# Engineering a nanobody against a LysR family regulator

The target was a LysR family transcriptional regulator from Enterobacteriaceae, possibly one domain of it: MIDWNDYNYFALIADEGSYSQAALRAGVSKSVLSRRMAALEERLGVRLIQRTTRRLALTAAGEQFAVECRALVAQGERARAVVMAAQGKPTGNAARQRAGIYG

The starting binder was a 118-residue nanobody: QVQLVESGGGLVQAGGSLRLSCVVSGSISGLNVMGWYRQAPGKQRELVAAIFESGFALYVDSVKGRFTISKDNAKKTVYLQMNSLKPEDTADYFCNLQIFGYEYENVWGQGTQVTVSS

The site comprised the target's helical residues W4, Y7, R43, L44, Q64, F65, E68, A71 and L72, and its loop residues M1, I2, G45, V46, A74 and Q75. It offered a largely hydrophobic surface interspersed with polar groups, which the nanobody met with all three CDR loops and part of its framework.

Every structure and binding effect described here was computed, and none was measured. Residues are numbered sequentially along each chain, without an antibody numbering scheme. All mutations were in the binder, and each candidate was built from and compared with the best design so far, called the incumbent.

## 1. F100->G and Y104->R

The F100->G, Y104->R variant was predicted to be a stronger binder than the starting design. In CDR3, F100 had rested against target Y7 and L72, whereas glycine only grazed W4 and Q75. Y104 had hardly reached target W4, but arginine lay against it and hydrogen-bonded to N8. Binder Q98 also gained contact with target W4, and binder Y37 a hydrogen bond to the target's I2 backbone. Removing a ring may have let the loop settle, although neither mutation was tested alone. This candidate became the incumbent.

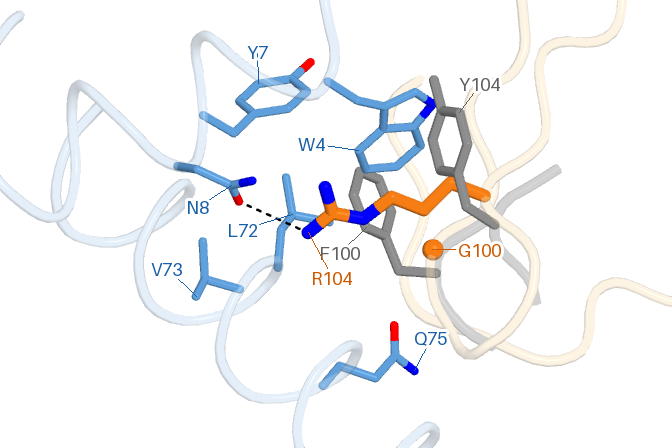
F100->G and Y104->R near target W4, Y7, N8 and L72, with old side chains in gray, new ones in orange and target residues in blue. Each close-up shows one of several predicted models, with close polar atoms joined by dashes; the text counts only contacts that most of the models share.

## 2. F52->V and Y102->D

In simulations of the complex, the F52->V, Y102->D variant bound far less favorably than the incumbent. No reliable pose emerged. F52 in CDR2 had bridged target Y7, F65 and E68, a span probably too wide for valine, while Y102 in CDR3 had lain against target A79, R80 and V83. Either loss could have mattered, and both mutations were discarded.

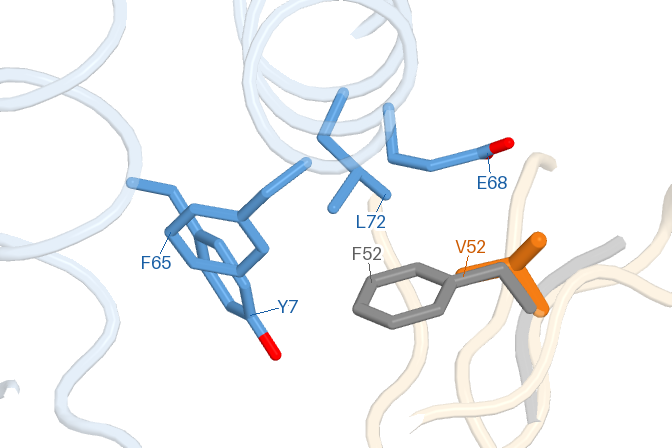
F52->V overlaid on the incumbent's pose, with target Y7, F65, E68 and L72.

## 3. L31->T, L58->F and I99->F

Relative to the incumbent, L31->T, L58->F and I99->F greatly weakened the predicted association. The complex could not be modelled with confidence. L31 in CDR1 had covered target A71, L72 and Q75, L58 in CDR2 had met target F65, and I99 in CDR3 had skimmed target W4. Threonine offered less greasy surface and the new rings may have been too bulky. The incumbent stayed.

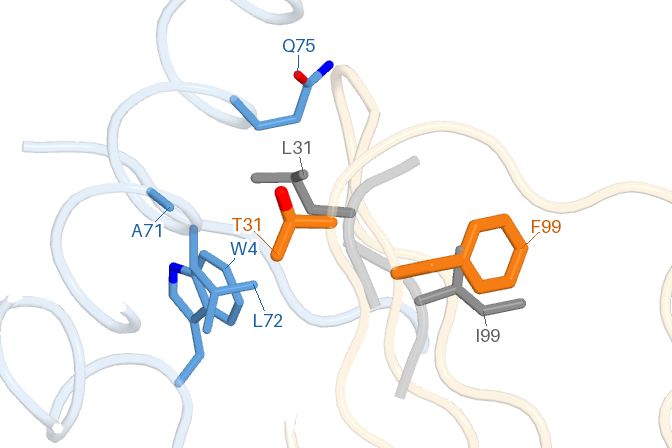
L31->T and I99->F beside target W4, A71, L72 and Q75.

## 4. F56->Y and Q98->L

The F56->Y, Q98->L variant was about the same as the incumbent in predicted binding. Tyrosine at CDR2 position 56 kept phenylalanine's contacts with target Q64, F65 and E68. Leucine at CDR3 position 98 stayed against target W4 and Y7 but gave up glutamine's hydrogen bonds to Y7 and the I2 backbone. Binder E46 gained a salt bridge to target R43, while binder R104 lost its bond to target N8. Gains and losses apparently balanced, and neither mutation was kept.

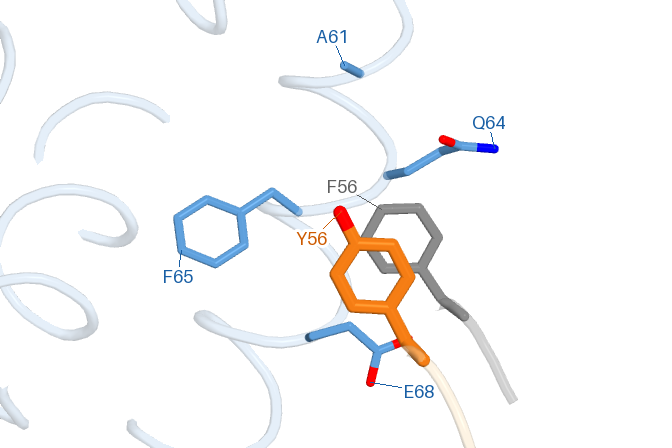
F56->Y beside target A61, Q64, F65 and E68.

## 5. E53->L and Y102->W

When modelled with the target, the E53->L, Y102->W variant bound much less favorably than the incumbent. It had no dependable pose. E53 in CDR2 had only brushed target E68, so its contacts explained little. Tryptophan may have fitted poorly where Y102 met target A79, R80 and V83. Both mutations were dropped.

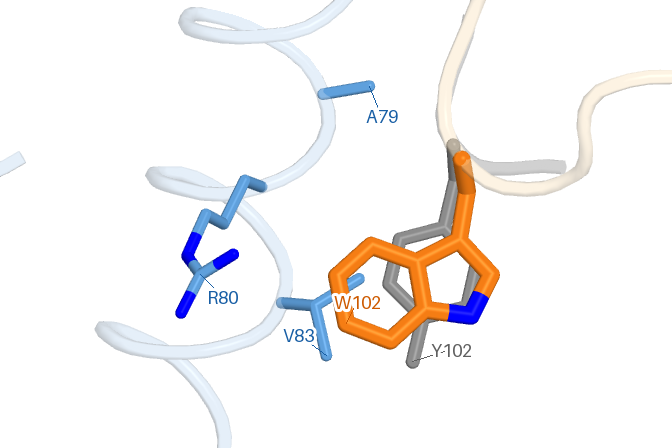
Y102->W beside target A79, R80 and V83.

## 6. L31->P, L58->I and Q98->L

Relative to the incumbent, L31->P, L58->I and Q98->L strengthened the predicted association. Proline retained contact with target L72 and Q75, though it lost A71 and the backbone hydrogen bond to Q75. Isoleucine reached target L44 as well as F65, and L98 again lay against target W4 and Y7 without glutamine's hydrogen bonds. Framework L47 gained contact with target I2, and binder D61 formed a backbone hydrogen bond with target R43.

Because Q98->L had appeared in an even result in candidate 4, a stiffer CDR1 or a better fit at 58 was a plausible source of the gain. All three mutations passed into the new incumbent.

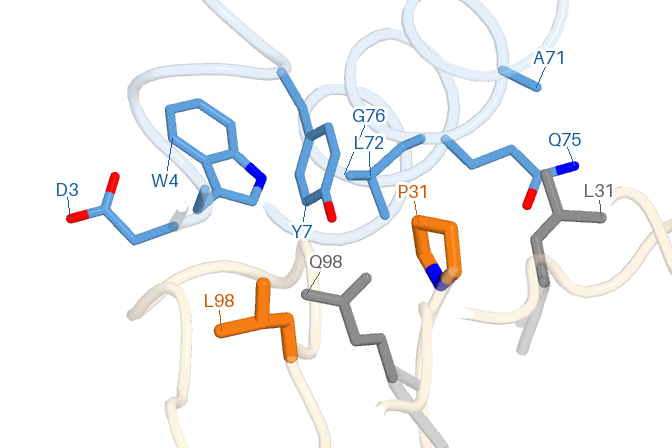
L31->P and Q98->L among target W4, Y7, A71, L72 and Q75.

## 7. G100->W and R104->V

The G100->W, R104->V variant was predicted to be a much weaker binder than the incumbent. Glycine had only grazed target W4 and L72, whereas tryptophan pressed against both and against N8 and V73. Valine kept arginine's contact with target W4, but binder P31 lost target L72. Extra contact was thus no guarantee of improvement. Together with candidate 1, this suggested that position 100 was better left small. The incumbent was retained.

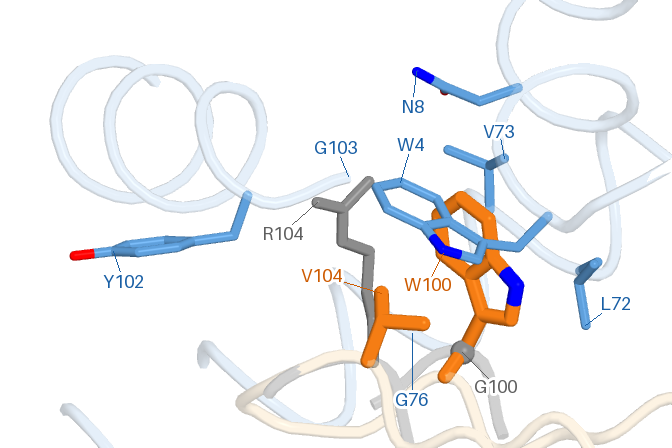
G100->W and R104->V near target W4, N8, L72 and V73.

## 8. I58->V, G101->F and Y102->T

In simulations, the I58->V, G101->F, Y102->T variant bound far less favorably than the incumbent. Its placement was uncertain. Valine shortened the side chain that met target L44 and F65, and threonine removed the ring beside target R80. G101 had scarcely touched target G76, but replacing it may have restricted the CDR3 backbone. None of the three was kept.

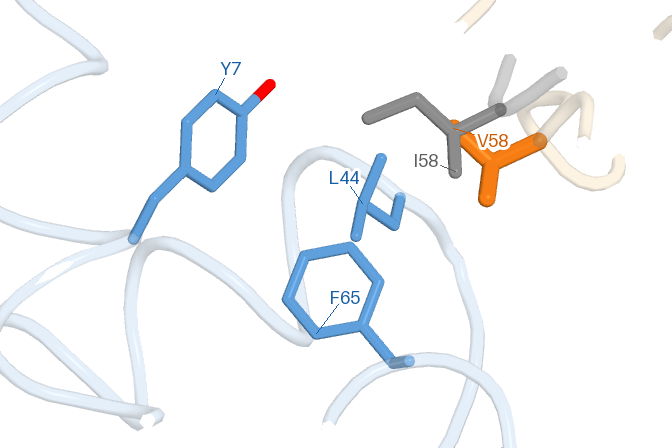
I58->V beside target Y7, L44 and F65.

## 9. A50->L and F56->S

Relative to the incumbent, A50->L and F56->S weakened the predicted association. In CDR2, A50 had been marginally close to target Y7, and leucine made only glancing contacts with I2, Y7 and L44. Serine hydrogen-bonded to target E68 but gave up the ring's coverage of Q64 and F65, probably a poor exchange. Binder Y37 and D61 also lost their hydrogen bonds to the target backbone. The candidate was set aside.

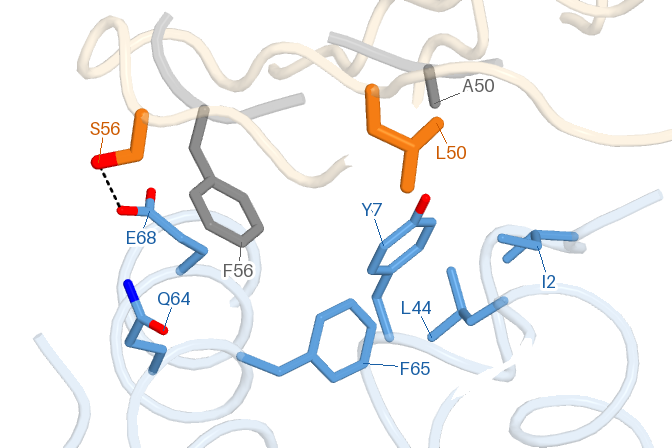
A50->L and F56->S near target I2, Y7, L44, Q64, F65 and E68.

## 10. P31->G and Y102->F

The P31->G, Y102->F variant was a weaker predicted binder than the incumbent. Glycine merely skimmed target L72 and Q75, where proline had sat snugly, while phenylalanine preserved tyrosine's contact with target R80. The visible loss was therefore at 31, where glycine may also have loosened CDR1, though the missing hydroxyl at 102 could have contributed. The incumbent stood.

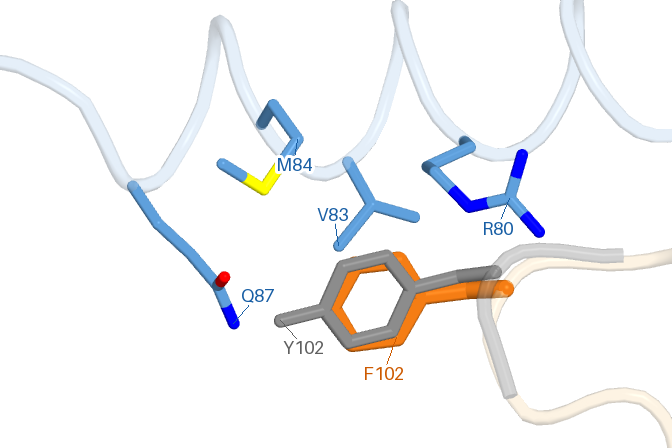
Y102->F beside target R80, V83, M84 and Q87.

## 11. P31->A, S54->W and I58->L

In the modelled complex, the P31->A, S54->W, I58->L variant bound much less favorably than the incumbent. No trustworthy pose was found. Alanine offered less surface to target L72 and Q75, and tryptophan removed the CDR2 serine that hydrogen-bonded to target E68. Earlier designs had accommodated leucine at 58, near target F65, and even glycine at 31, so S54->W was the likeliest cause. All three were discarded.

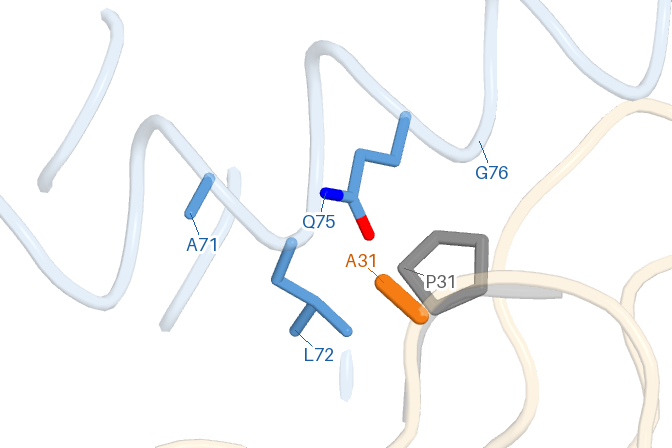
P31->A overlaid on the incumbent's pose, with target A71, L72, Q75 and G76.

## 12. P31->Y and V33->F

Relative to the incumbent, P31->Y and V33->F sharply weakened the predicted association. The binder could not be placed reliably. These compact CDR1 residues had fitted against the target, P31 at L72 and Q75 and V33 at Y7, and two aromatic rings probably crowded that surface. Neither was carried forward.

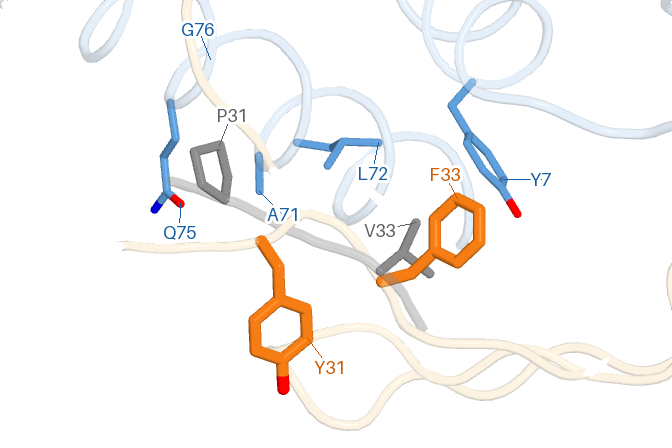
P31->Y and V33->F overlaid on the incumbent's pose, with target Y7, A71, L72 and Q75.

## 13. Y102->E and R104->P

The Y102->E, R104->P variant was predicted to be a stronger binder than the incumbent. Glutamate gave up tyrosine's contact with target R80 and only brushed Q75, while proline kept arginine's contact with target W4. Binder V33 lost target Y7. The contacts did not explain the gain, though proline may have stiffened CDR3 in a suitable shape. This candidate became the incumbent.

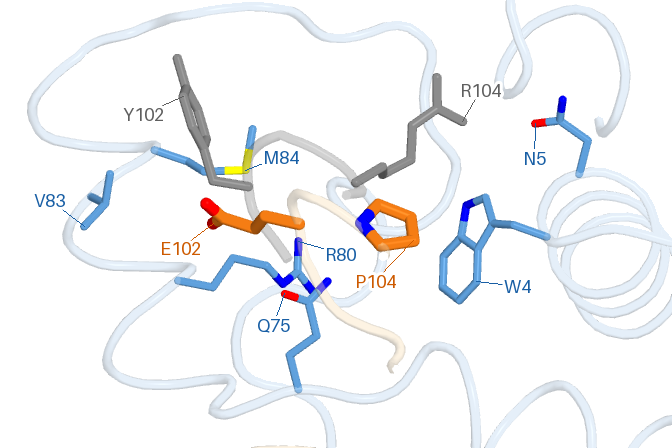
Y102->E and R104->P near target W4, N5, Q75 and R80.

## 14. F56->Y, I58->K and E102->D

In simulations, the F56->Y, I58->K, E102->D variant bound far less favorably than the incumbent. It yielded no convincing pose. Tyrosine at 56, facing target Q64, F65 and E68, had been tolerated in candidate 4. Lysine, however, would bring a charge to the hydrophobic target pair L44 and F65. E102 had made little contact, but aspartate there had also featured in candidate 2 and could not be excluded. The incumbent remained.

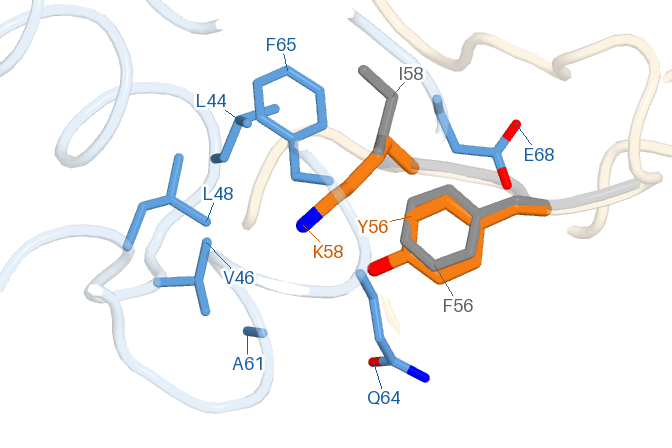
F56->Y and I58->K overlaid on the incumbent's pose, with target L44, Q64, F65 and E68.

## 15. F52->N and G101->M

Relative to the incumbent, F52->N and G101->M greatly weakened the predicted association. Again the pose was unresolved. Asparagine removed the ring spanning target Y7, F65 and E68, and methionine added bulk where glycine had skirted target W4, L72 and Q75. Replacements at each position had fared badly before, but never in isolation. Both mutations were rejected.

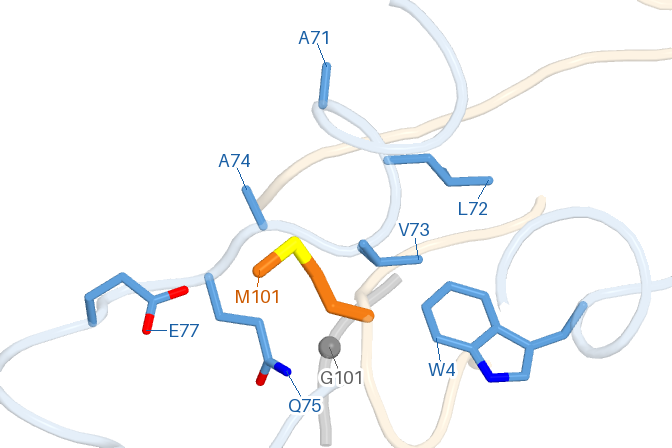
G101->M overlaid on the incumbent's pose, with target W4, L72 and Q75.

## 16. N32->D, L98->Y and P104->F

The N32->D, L98->Y, P104->F variant was a much weaker predicted binder than the incumbent. Its pose shifted. CDR1 position 32 grazed target L72 before and after, but Y98 lost leucine's contact with target Y7, and F104 only skimmed target W4, where proline had fitted closely. A new salt bridge between binder E102 and target R80 did not compensate. The rings probably suited this patch less well in combination, and the incumbent was kept.

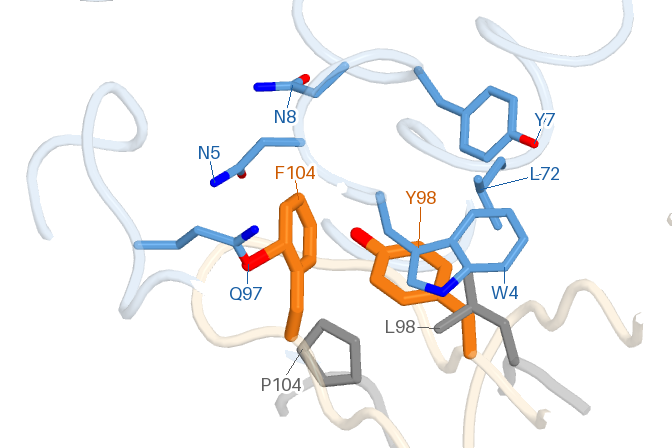
L98->Y and P104->F near target W4, N5, Y7 and N8.

## The final design and what the target wants

Candidate 13 was the best overall. It carried L31->P, L58->I, Q98->L, F100->G, Y102->E and Y104->P, had a confidently modelled interface, and was predicted to bind far better than the starting design.

Its sequence was: QVQLVESGGGLVQAGGSLRLSCVVSGSISGPNVMGWYRQAPGKQRELVAAIFESGFAIYVDSVKGRFTISKDNAKKTVYLQMNSLKPEDTADYFCNLLIGGEEPENVWGQGTQVTVSS

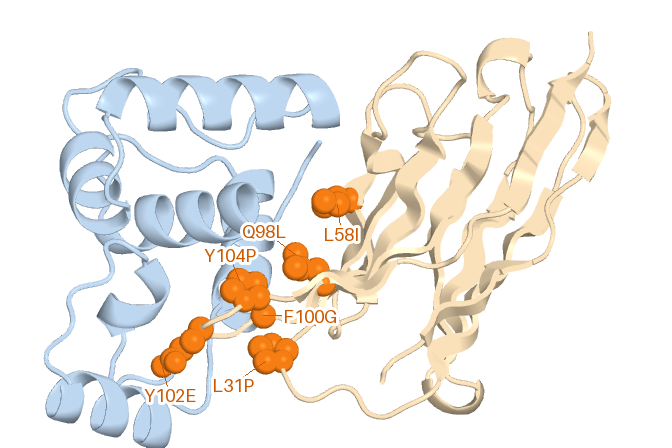
The final complex, with the target in pale blue, the binder in pale orange and side chains that differ from the start as orange spheres.

Mutations were always tested in groups, so preferences at single positions remained inferences. In CDR2, the predictions favored aromatic rings at 52 and 56 over target F65 and E68, a small hydrogen-bond donor at 54 for E68, and isoleucine at 58 against target L44 and F65. In CDR1, they favored compact P31 and V33 against target L72. In CDR3, they favored L98 against target W4 and Y7, P104 against W4, and glycines at 100 and 101, while glutamate at 102 had no clear contact role.

The framework completed the interface, with Y37, R45, L47 and W108 around target M1 and I2, and D61 and K64 hydrogen-bonding to the target backbone from R43 to G45. The predictions argued against losing the CDR2 rings, placing a charge at 58, or adding bulk at 31, 33, 54, 100 or 101.